The target is the thiamine biosynthesis protein ThiS from Chloroflexota, possibly a single domain of it: MIRLVVNGKDIEMNEGTSVNDLIESYNLDTKFIAVGYNGDVIKKEDYQSTLLQDSDFVELVKPVGGG
The starting binder is a nanobody, with residues numbered sequentially along the chain: QVQLVESGGGLVQAGGSLRLSCAASGRTDEIWIMGWFRQAPGKEREIVGAITSKFDVIYYADSVRGRVTISRDYAQNTVYLQMNSLKPEDTAVYYCAATEPRLAVDEFEPEDVTYWGQGTQVTVSS

The predicted pose of the binder on its target:
Amino acid sequence: MIRLVVNGKDIEMNEGTSVNDLIESYNLDTKFIAVGYNGDVIKKEDYQSTLLQDSDFVELVKPVGGG
Amino acid sequence: QVQLVESGGGLVQAGGSLRLSCAASGRTDEIWIMGWFRQAPGKEREIVGAITSKFDVIYYADSVRGRVTISRDYAQNTVYLQMNSLKPEDTAVYYCAATEPRLAVDEFEPEDVTYWGQGTQVTVSS
Repeated sequence: MIRLVVNGKDIEMNEGTSVNDLIESYNLDTKFIAVGYNGDVIKKEDYQSTLLQDSDFVELVKPVGGG
Repeated sequence: QVQLVESGGGLVQAGGSLRLSCAASGRTDEIWIMGWFRQAPGKEREIVGAITSKFDVIYYADSVRGRVTISRDYAQNTVYLQMNSLKPEDTAVYYCAATEPRLAVDEFEPEDVTYWGQGTQVTVSS
């Protein structure tokens, strides 16, 4: 198990999981979110190849829609 | 239909440990989150911790973090709550809970619960 911070809350996950897996576990659509990974914005093509590590922090941000 | 059956509650001395089990049966393929809530006398139900059915994403409430561990036996559709370093303030009825709606593991509230277990009493003596 690894421990990370997601949107300011402590979360645990299995080792070897990706940012893509985290997005799916939050029931989010990769087409409609922005991802901050340890202070860096990463792009959708990097979600599956970016493996979560112990002590990572992640921001999962939905785009602001015009109402 | 899903039925949740808790076991493992009881009386334990402060500083002791207990392991609660929650066995799920029925149409369990749609369960997204399983977890544990507790309710002390005169208080509202509060989250203890939860685990997603996919990726084993786990959240623990701050009041128990570092003292509890959630684990899963996929073959038996069973989720465990290992509680260590128990305190008198941990005395409560502990409820297994499951949801079919897909939501974030750290946003799981009593209002979101699809299935409740019957509850099991944990009493921590000083």

Every structure and every outcome below is computed, not measured: the effects come from predicted complexes, scored where the two proteins meet.

**Trial 1: V57R**

What happens when V57, in the binder's CDR2, becomes arginine?

The replacement ranks far lower than the template, which is still the starting design and stays in place. V57 packs against the target's M13, on a strand, and S25, on a helix. The model gives R57 no dependable position, so its new contacts can't be read. A likely reason is that a long, charged side chain suits this partly greasy spot poorly.

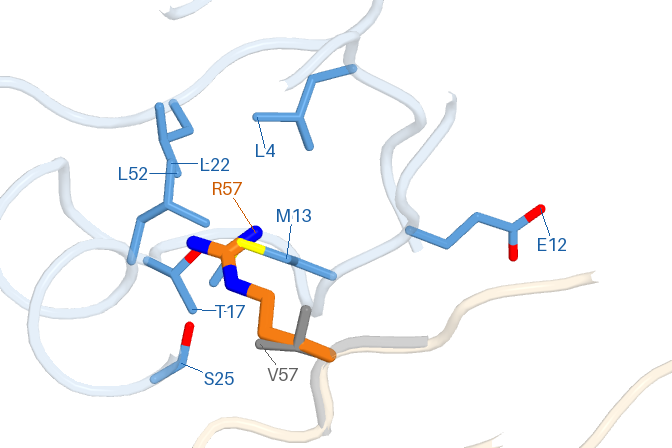
V57R laid onto the earlier design's pose, old side chain gray and new one orange, with target residues including M13, L22 and S25 in blue. These views use one predicted model apiece and draw its polar contacts as dashes; some don't hold up in repeat predictions, and the text doesn't count them.

**Trial 2: I58S**

Can serine stand in for I58, the next CDR2 residue?

Predicted binding is reduced, and the template is kept. I58 packs on the target's M1 and pairs backbone to backbone with E12. S58 keeps the pairing but loses M1, probably because serine is too small and polar to replace the greasy contact. Elsewhere, binder D106 loses its backbone H-bond to K9.

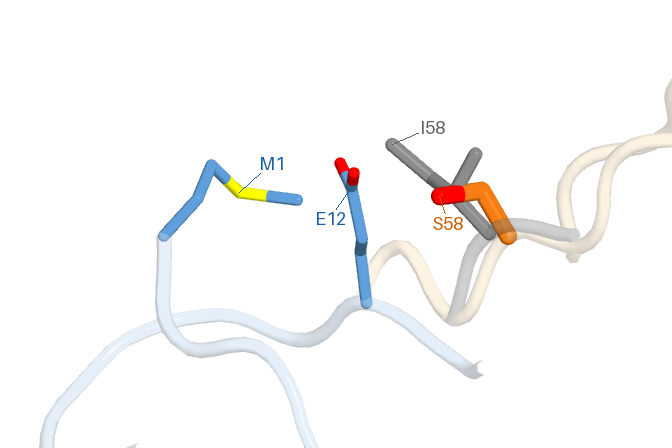
I58S, with the target's M1 and E12.

**Trial 3: I58Y and D106E**

What if I58 becomes tyrosine while D106, in CDR3, becomes glutamate?

The pair is predicted to weaken binding severely, so the template is unchanged. Y58 does well on paper, holding M1 and the E12 pairing and adding packing on E12. E106 keeps packing on K9 and Y26 and gains an H-bond to Y26, but loses I11 and the backbone H-bond to K9. The binder's K54 also loses its salt bridge with E24. The longer acid may disturb the fit around 106, though the trial can't separate the two replacements.

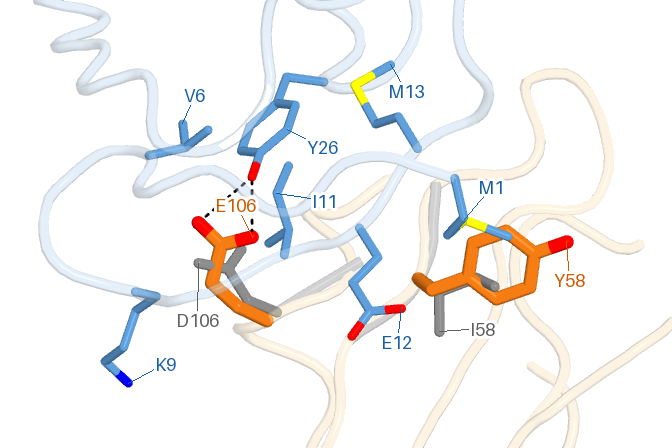
I58Y and D106E, with target residues including M1, K9, I11, E12 and Y26.

**Trial 4: V57M and A104G**

How does the design respond to methionine at 57 together with glycine at 104, in CDR3?

The modelled interaction gets stronger, and both replacements enter the template. M57 keeps M13 and S25 and adds L22, as a longer greasy side chain plausibly would. A104 packs on Y26, whereas G104 makes only slight contact there. Nearby, V105 now packs on I11, E107 packs on Y26, and D106 trades its backbone H-bond to K9 for an H-bond to Y26. R102 loses its backbone H-bond to N27. The credit belongs to the pair.

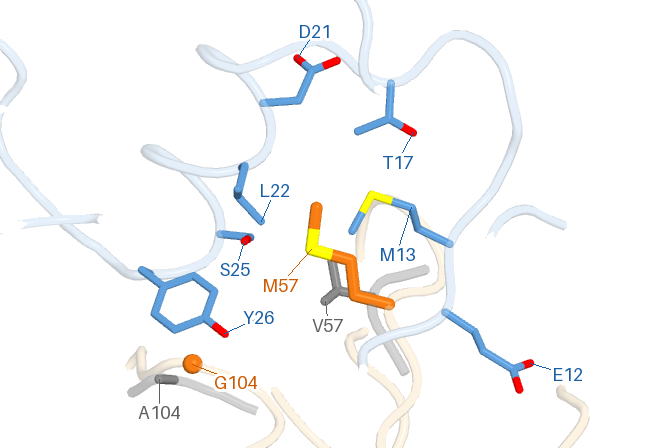
V57M and A104G, with target residues including M13, L22, S25 and Y26.

**Trial 5: Y59L and L103G**

Does the binder tolerate leucine for Y59 in CDR2, with glycine for L103 in CDR3?

It ranks far worse, and the template stands. Y59 packs on K9 and I11, two strand residues of the target, while L103 only grazes S25 and Y26. Neither new residue is placed reliably. Losing the aromatic ring at 59 is a plausible cause, but the trial doesn't isolate it.

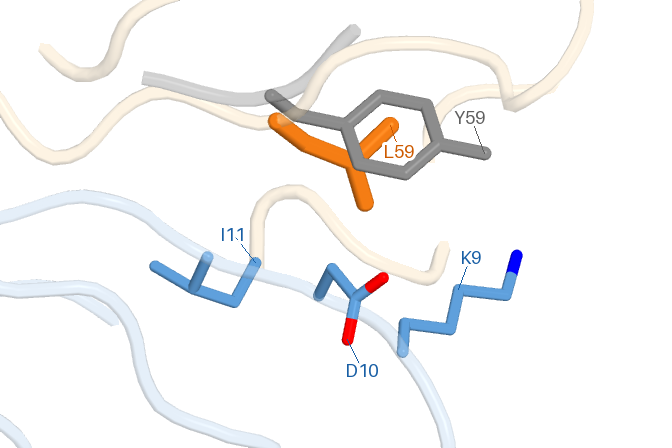
Y59L, with the target's K9, D10 and I11.

**Trial 6: Y59K and R102A**

And if Y59 becomes lysine, while R102 in CDR3 becomes alanine?

Predicted binding is greatly reduced; neither replacement is kept. Y59 again gives up its packing on K9 and I11, and R102 its packing on N27, with no trustworthy position for either newcomer. Lysine lacks the aromatic ring and also brings a positive charge towards the target's K9, which may hurt. The share owed to R102A is unknown.

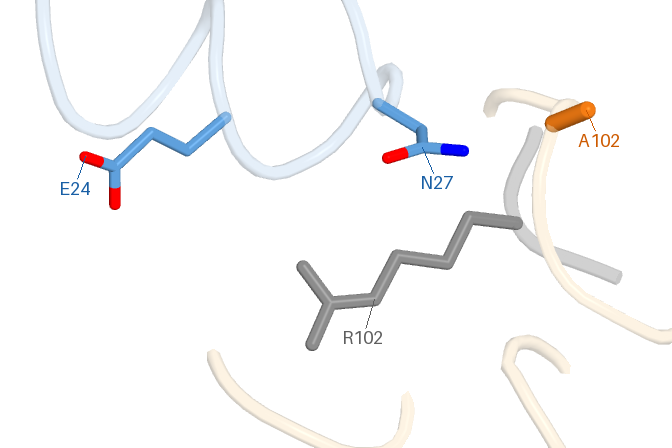
R102A, with the target's E24 and N27.

**Trial 7: R102G**

What does glycine do at 102 when nothing else changes?

This single replacement ranks better and joins the template. R102 packs its side chain on the target's N27; G102 instead forms a backbone H-bond to N27. The binder's W32, in CDR1, now packs on N27 and H-bonds through its side chain to the backbone of S25, and K54 packs on E24. Removing a bulky side chain may make room for W32.

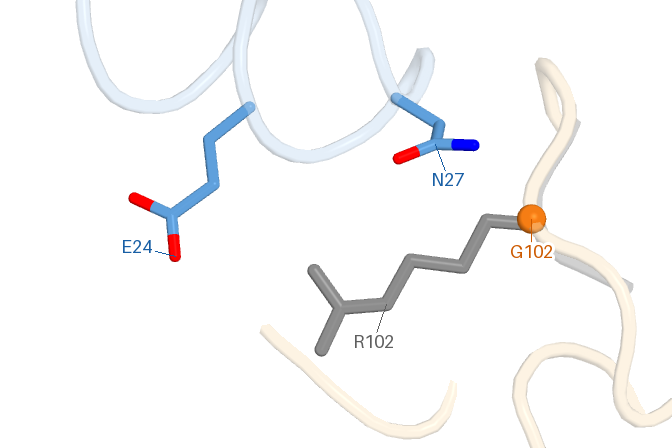
R102G, with the target's E24 and N27.

**Trial 8: M57V and E109G**

Is methionine at 57 still needed if it reverts to valine, with E109 in CDR3 becoming glycine?

Predicted binding is essentially unchanged, and the template stays as it is. V57 holds M13 but loses L22 and S25; F55 also loses S25, and E107 loses Y26. Position 109 has no steady target contact before or after. The lost contacts would suggest a decline, so they don't explain the level result.

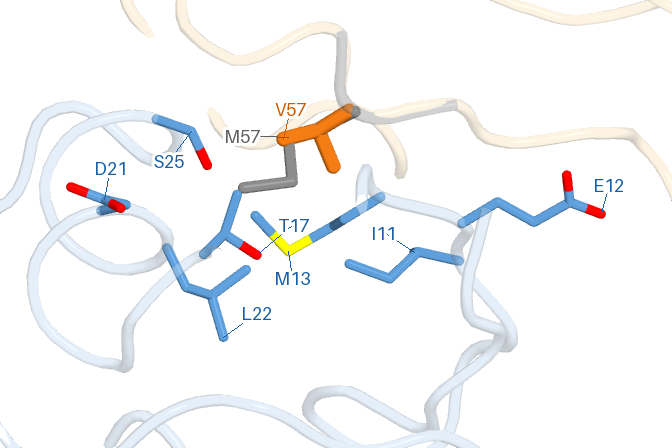
M57V, with target residues including M13, L22 and S25.

**Trial 9: E107W**

Could a large aromatic residue serve at 107, in CDR3?

Tryptophan here ranks far lower, and the template keeps E107. The glutamate packs on the target's Y26 and forms a salt bridge with K62. W107 has no reliable modelled position. Being uncharged, it can't replace that salt bridge, which probably matters, since this replacement is tested alone.

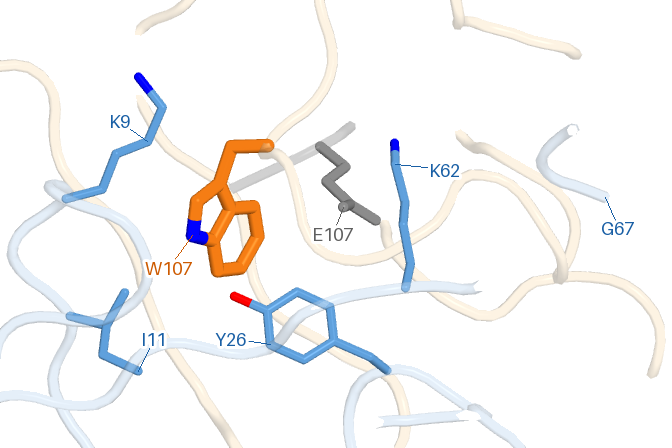
E107W, with target residues including Y26 and K62.

**Trial 10: F55Y, P101R and L103M**

What follows when F55 in CDR2 becomes tyrosine, alongside P101R and L103M in CDR3?

The trio is predicted to strengthen binding, and all three replacements are carried forward. F55 packs on D21, E24 and S25, along the target's helix. Y55 keeps D21 and S25 and adds H-bonds to D21 and E24, in line with its added hydroxyl group beside two acids. K54 no longer packs on E24. Position 101 has no steady contact either way, and 103 touches the target only lightly in both versions. The contacts point to Y55, but the trial doesn't prove its share.

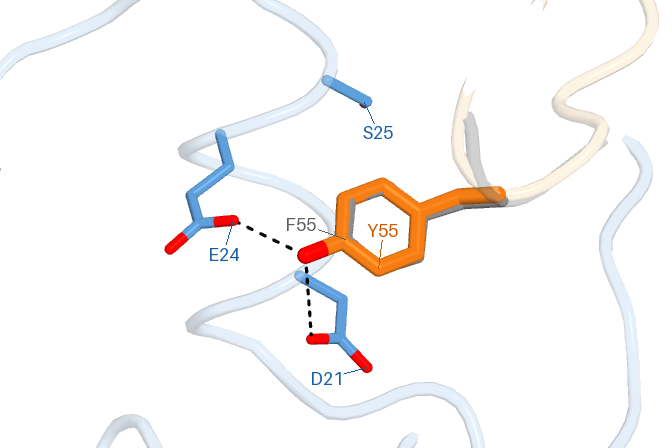
F55Y, with the target's D21, E24 and S25.

**Trial 11: G102L and V105L**

Would leucine at both 102 and 105 add useful greasy contact?

The design ranks much worse, and the template remains. L102 does pack on N27, where G102 only grazes it, but V105's packing on I11 shrinks to a light touch. W32 loses both its packing on N27 and its H-bond to the backbone of S25, and Y55 loses its H-bond to D21. D56 gains an H-bond to N14, while R65 comes close to the like-charged R3. Bulk at 102 may displace W32, though V105L changes too.

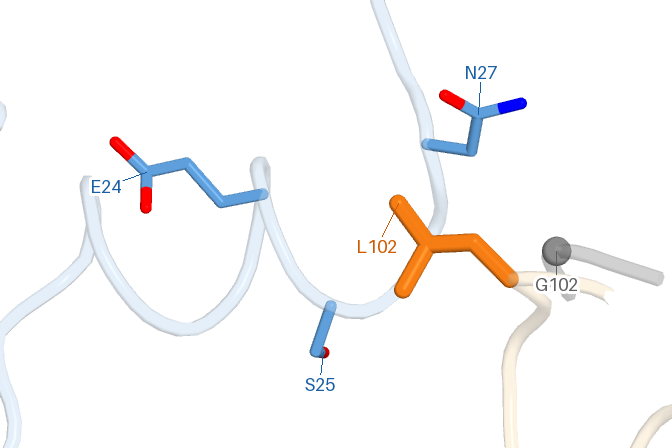
G102L, with the target's E24, S25 and N27.

**Trial 12: G102D and G104Y**

Can the two CDR3 glycines carry side chains, aspartate at 102 and tyrosine at 104?

Predicted binding drops sharply, and both glycines stay in the template. G102 lies lightly against N27, and G104 against S25 and Y26. The model settles on no dependable position for D102 or Y104. Added size in a close-fitting stretch is a plausible problem, but the blame can't be divided.

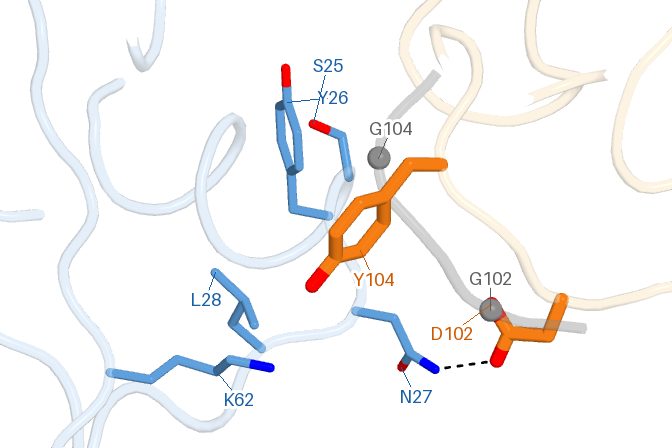
G102D and G104Y, with target residues including S25, Y26 and N27.

**Trial 13: I58P, Y59R and D106N**

What if three contact residues change at once, to proline, arginine and asparagine?

The modelled interaction becomes far weaker; none of the three is adopted. At stake are I58's packing on M1 and pairing with E12, Y59's packing on K9 and I11, and D106's packing on K9, I11 and Y26 with its H-bond to Y26. No new residue is placed with confidence. R59 loses the aromatic ring, and N106 loses a negative charge near K9; either could contribute.

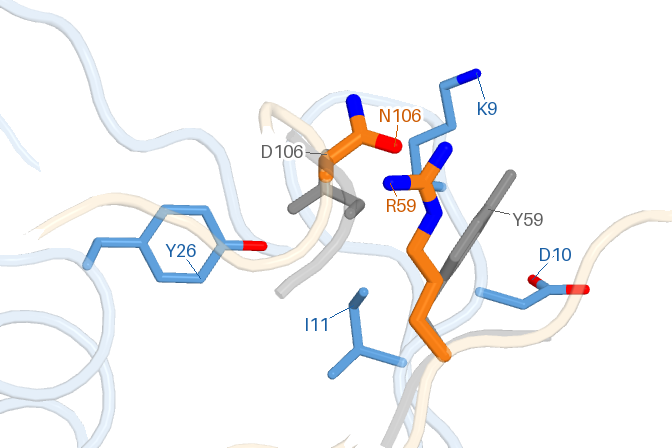
Y59R and D106N laid onto the earlier design's pose, with the target's K9, D10, I11 and Y26.

**Trial 14: W32S and G104D**

How much rests on W32, if it becomes serine while G104 becomes aspartate?

The pair ranks far lower, leaving the template as it was. W32 packs on S25 and N27 and H-bonds to the backbone of S25; S32 has no steady target contact, as expected of a much smaller side chain. D104 packs on Y26, and M57 also reaches Y26. Against that, K54 loses its salt bridge with E24, and V105 and D106 lose I11.

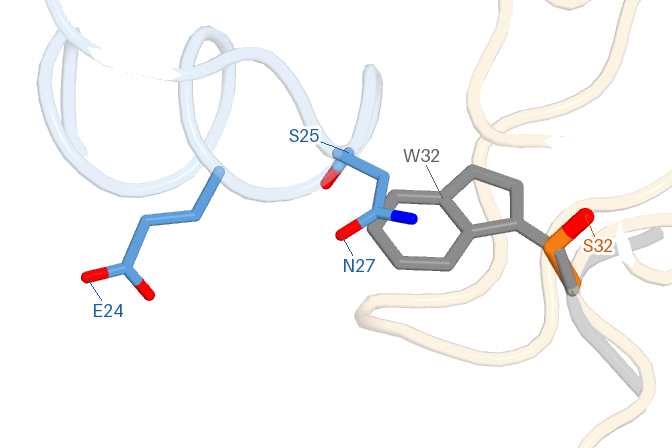
W32S, with the target's E24, S25 and N27.

**Trial 15: W32H, D56Y and I58F**

Do other ring-bearing residues work at 32, 56 and 58?

Together they rank worse, and the template is retained. H32 makes no steady contact, so W32's hold on S25 and N27 disappears, perhaps because histidine is smaller. Y56 touches the target as lightly as D56. F58 keeps M1 and the E12 pairing and adds packing on E12. Y55 loses its H-bond to D21.

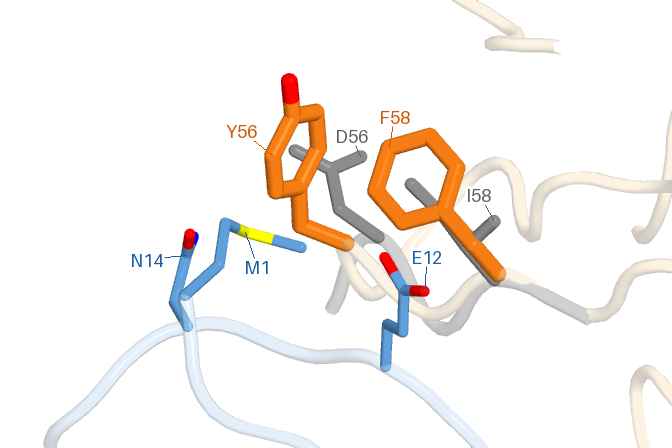
D56Y and I58F, with the target's M1, E12 and N14.

**Trial 16: I58Q, Y59D and V105M**

What do glutamine at 58, aspartate at 59 and methionine at 105 do together?

They are predicted to weaken binding greatly, and the template holds. The contacts at risk are I58 with M1 and E12, Y59 with K9 and I11, and V105 with I11. None of the newcomers has a reliable position. Two greasy or aromatic side chains give way to polar ones, a likely cost; D59's charge, opposite to that of K9, brings no visible rescue.

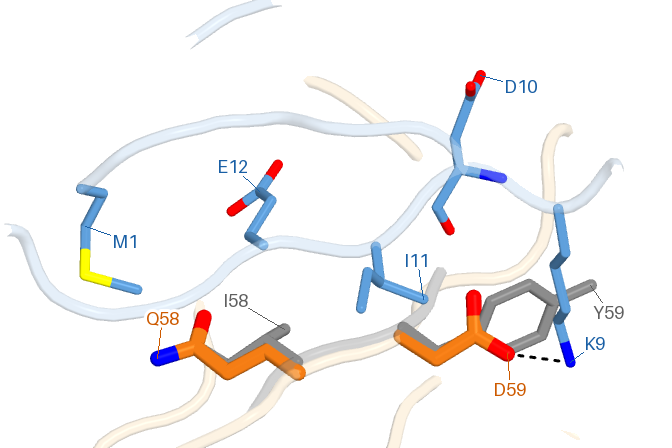
I58Q and Y59D, with target residues including M1, K9, I11 and E12.

**Trial 17: M57F and V105S**

Does phenylalanine suit position 57, with serine at 105?

The design ranks far worse, so M57 and V105 stay. M57 packs on M13, L22 and S25, and V105 on I11. Both replacements are poorly placed in the model. The rigid ring may fit less well than flexible methionine, and serine offers little greasy surface for I11, but the two effects can't be told apart.

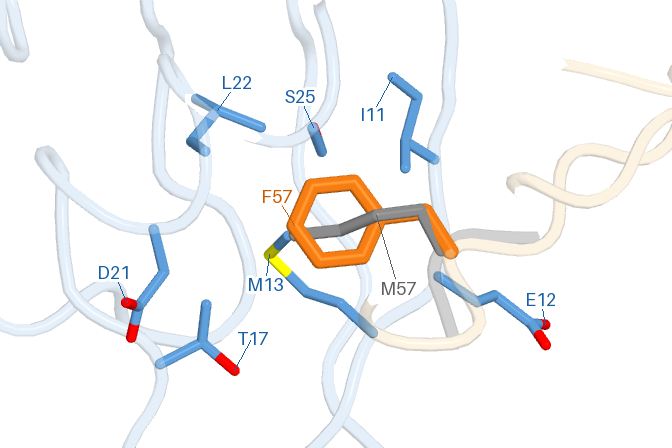
M57F, with target residues including M13, L22 and S25.

**Trial 18: M57V, M103I and G104A**

What if 57 returns to valine and 104 to alanine, with isoleucine at 103?

Predicted binding is reduced, and the template doesn't change. V57 keeps M13 and S25 but loses L22. A104 packs on Y26, and G102 regains its backbone H-bond to N27. I103 still only grazes S25. However, W32 loses both contacts with S25, and Y59 loses K9. Those losses may outweigh the gains, but no single replacement can be blamed.

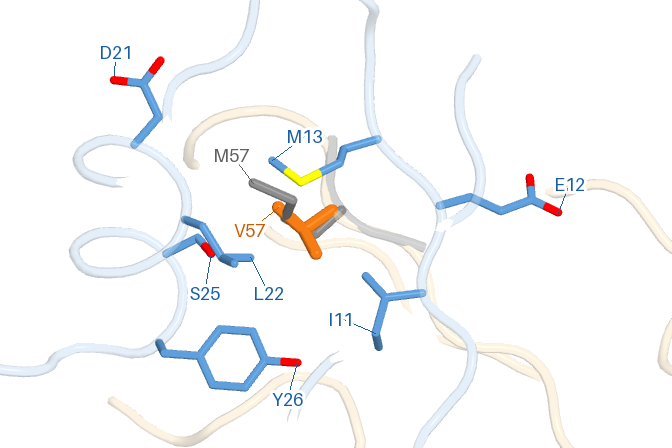
M57V, with target residues including M13, L22, S25 and Y26.

The best design overall is the template set in trial 10, which ranks far better than the start. It carries F55Y, V57M, P101R, R102G, L103M and A104G: QVQLVESGGGLVQAGGSLRLSCAASGRTDEIWIMGWFRQAPGKEREIVGAITSKYDMIYYADSVRGRVTISRDYAQNTVYLQMNSLKPEDTAVYYCAATERGMGVDEFEPEDVTYWGQGTQVTVSS

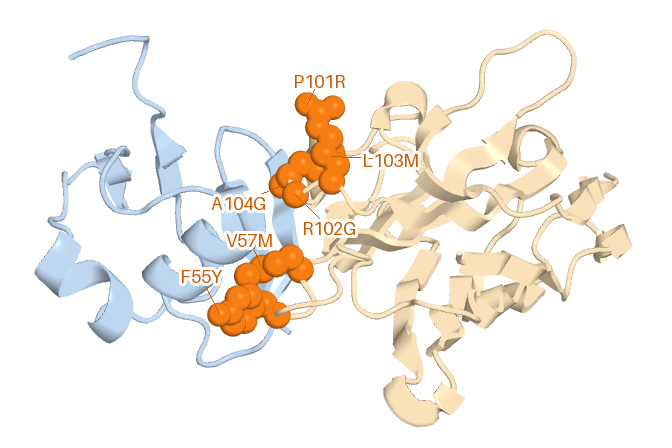
The whole final complex, target pale blue and binder pale orange, with the side chains that differ from the start as orange spheres.

**What does this target want from a binder?**

The predictions favor a greasy, medium-sized side chain at 57, facing M13, L22 and S25. Methionine and valine are both workable there, while arginine fails alone and phenylalanine fails in company. At 58, isoleucine suits M1; serine alone is worse, and every other substitute falls short in combination. Y59 should stay aromatic against K9 and I11: leucine, lysine, arginine and aspartate all accompany large losses, though never alone.

Along the target's helix, tyrosine at 55 can H-bond to D21 and E24, and W32 covers S25 and N27. K54 and R65 form salt bridges with the acids E24 and D10, but are never replaced themselves. In CDR3, E107 answers K62 and should keep its charge. D106 and V105 are best left alone on present evidence, which comes only from combined replacements.

Glycine at 102 has the clearest support in CDR3, having helped by itself. Glycine at 104 is favored less certainly. Bulk or charge at these two positions is best avoided, as is trading greasy contacts for polar ones at 57 and 58. A new contact is not enough by itself: several lower-ranked designs gain one while losing others elsewhere.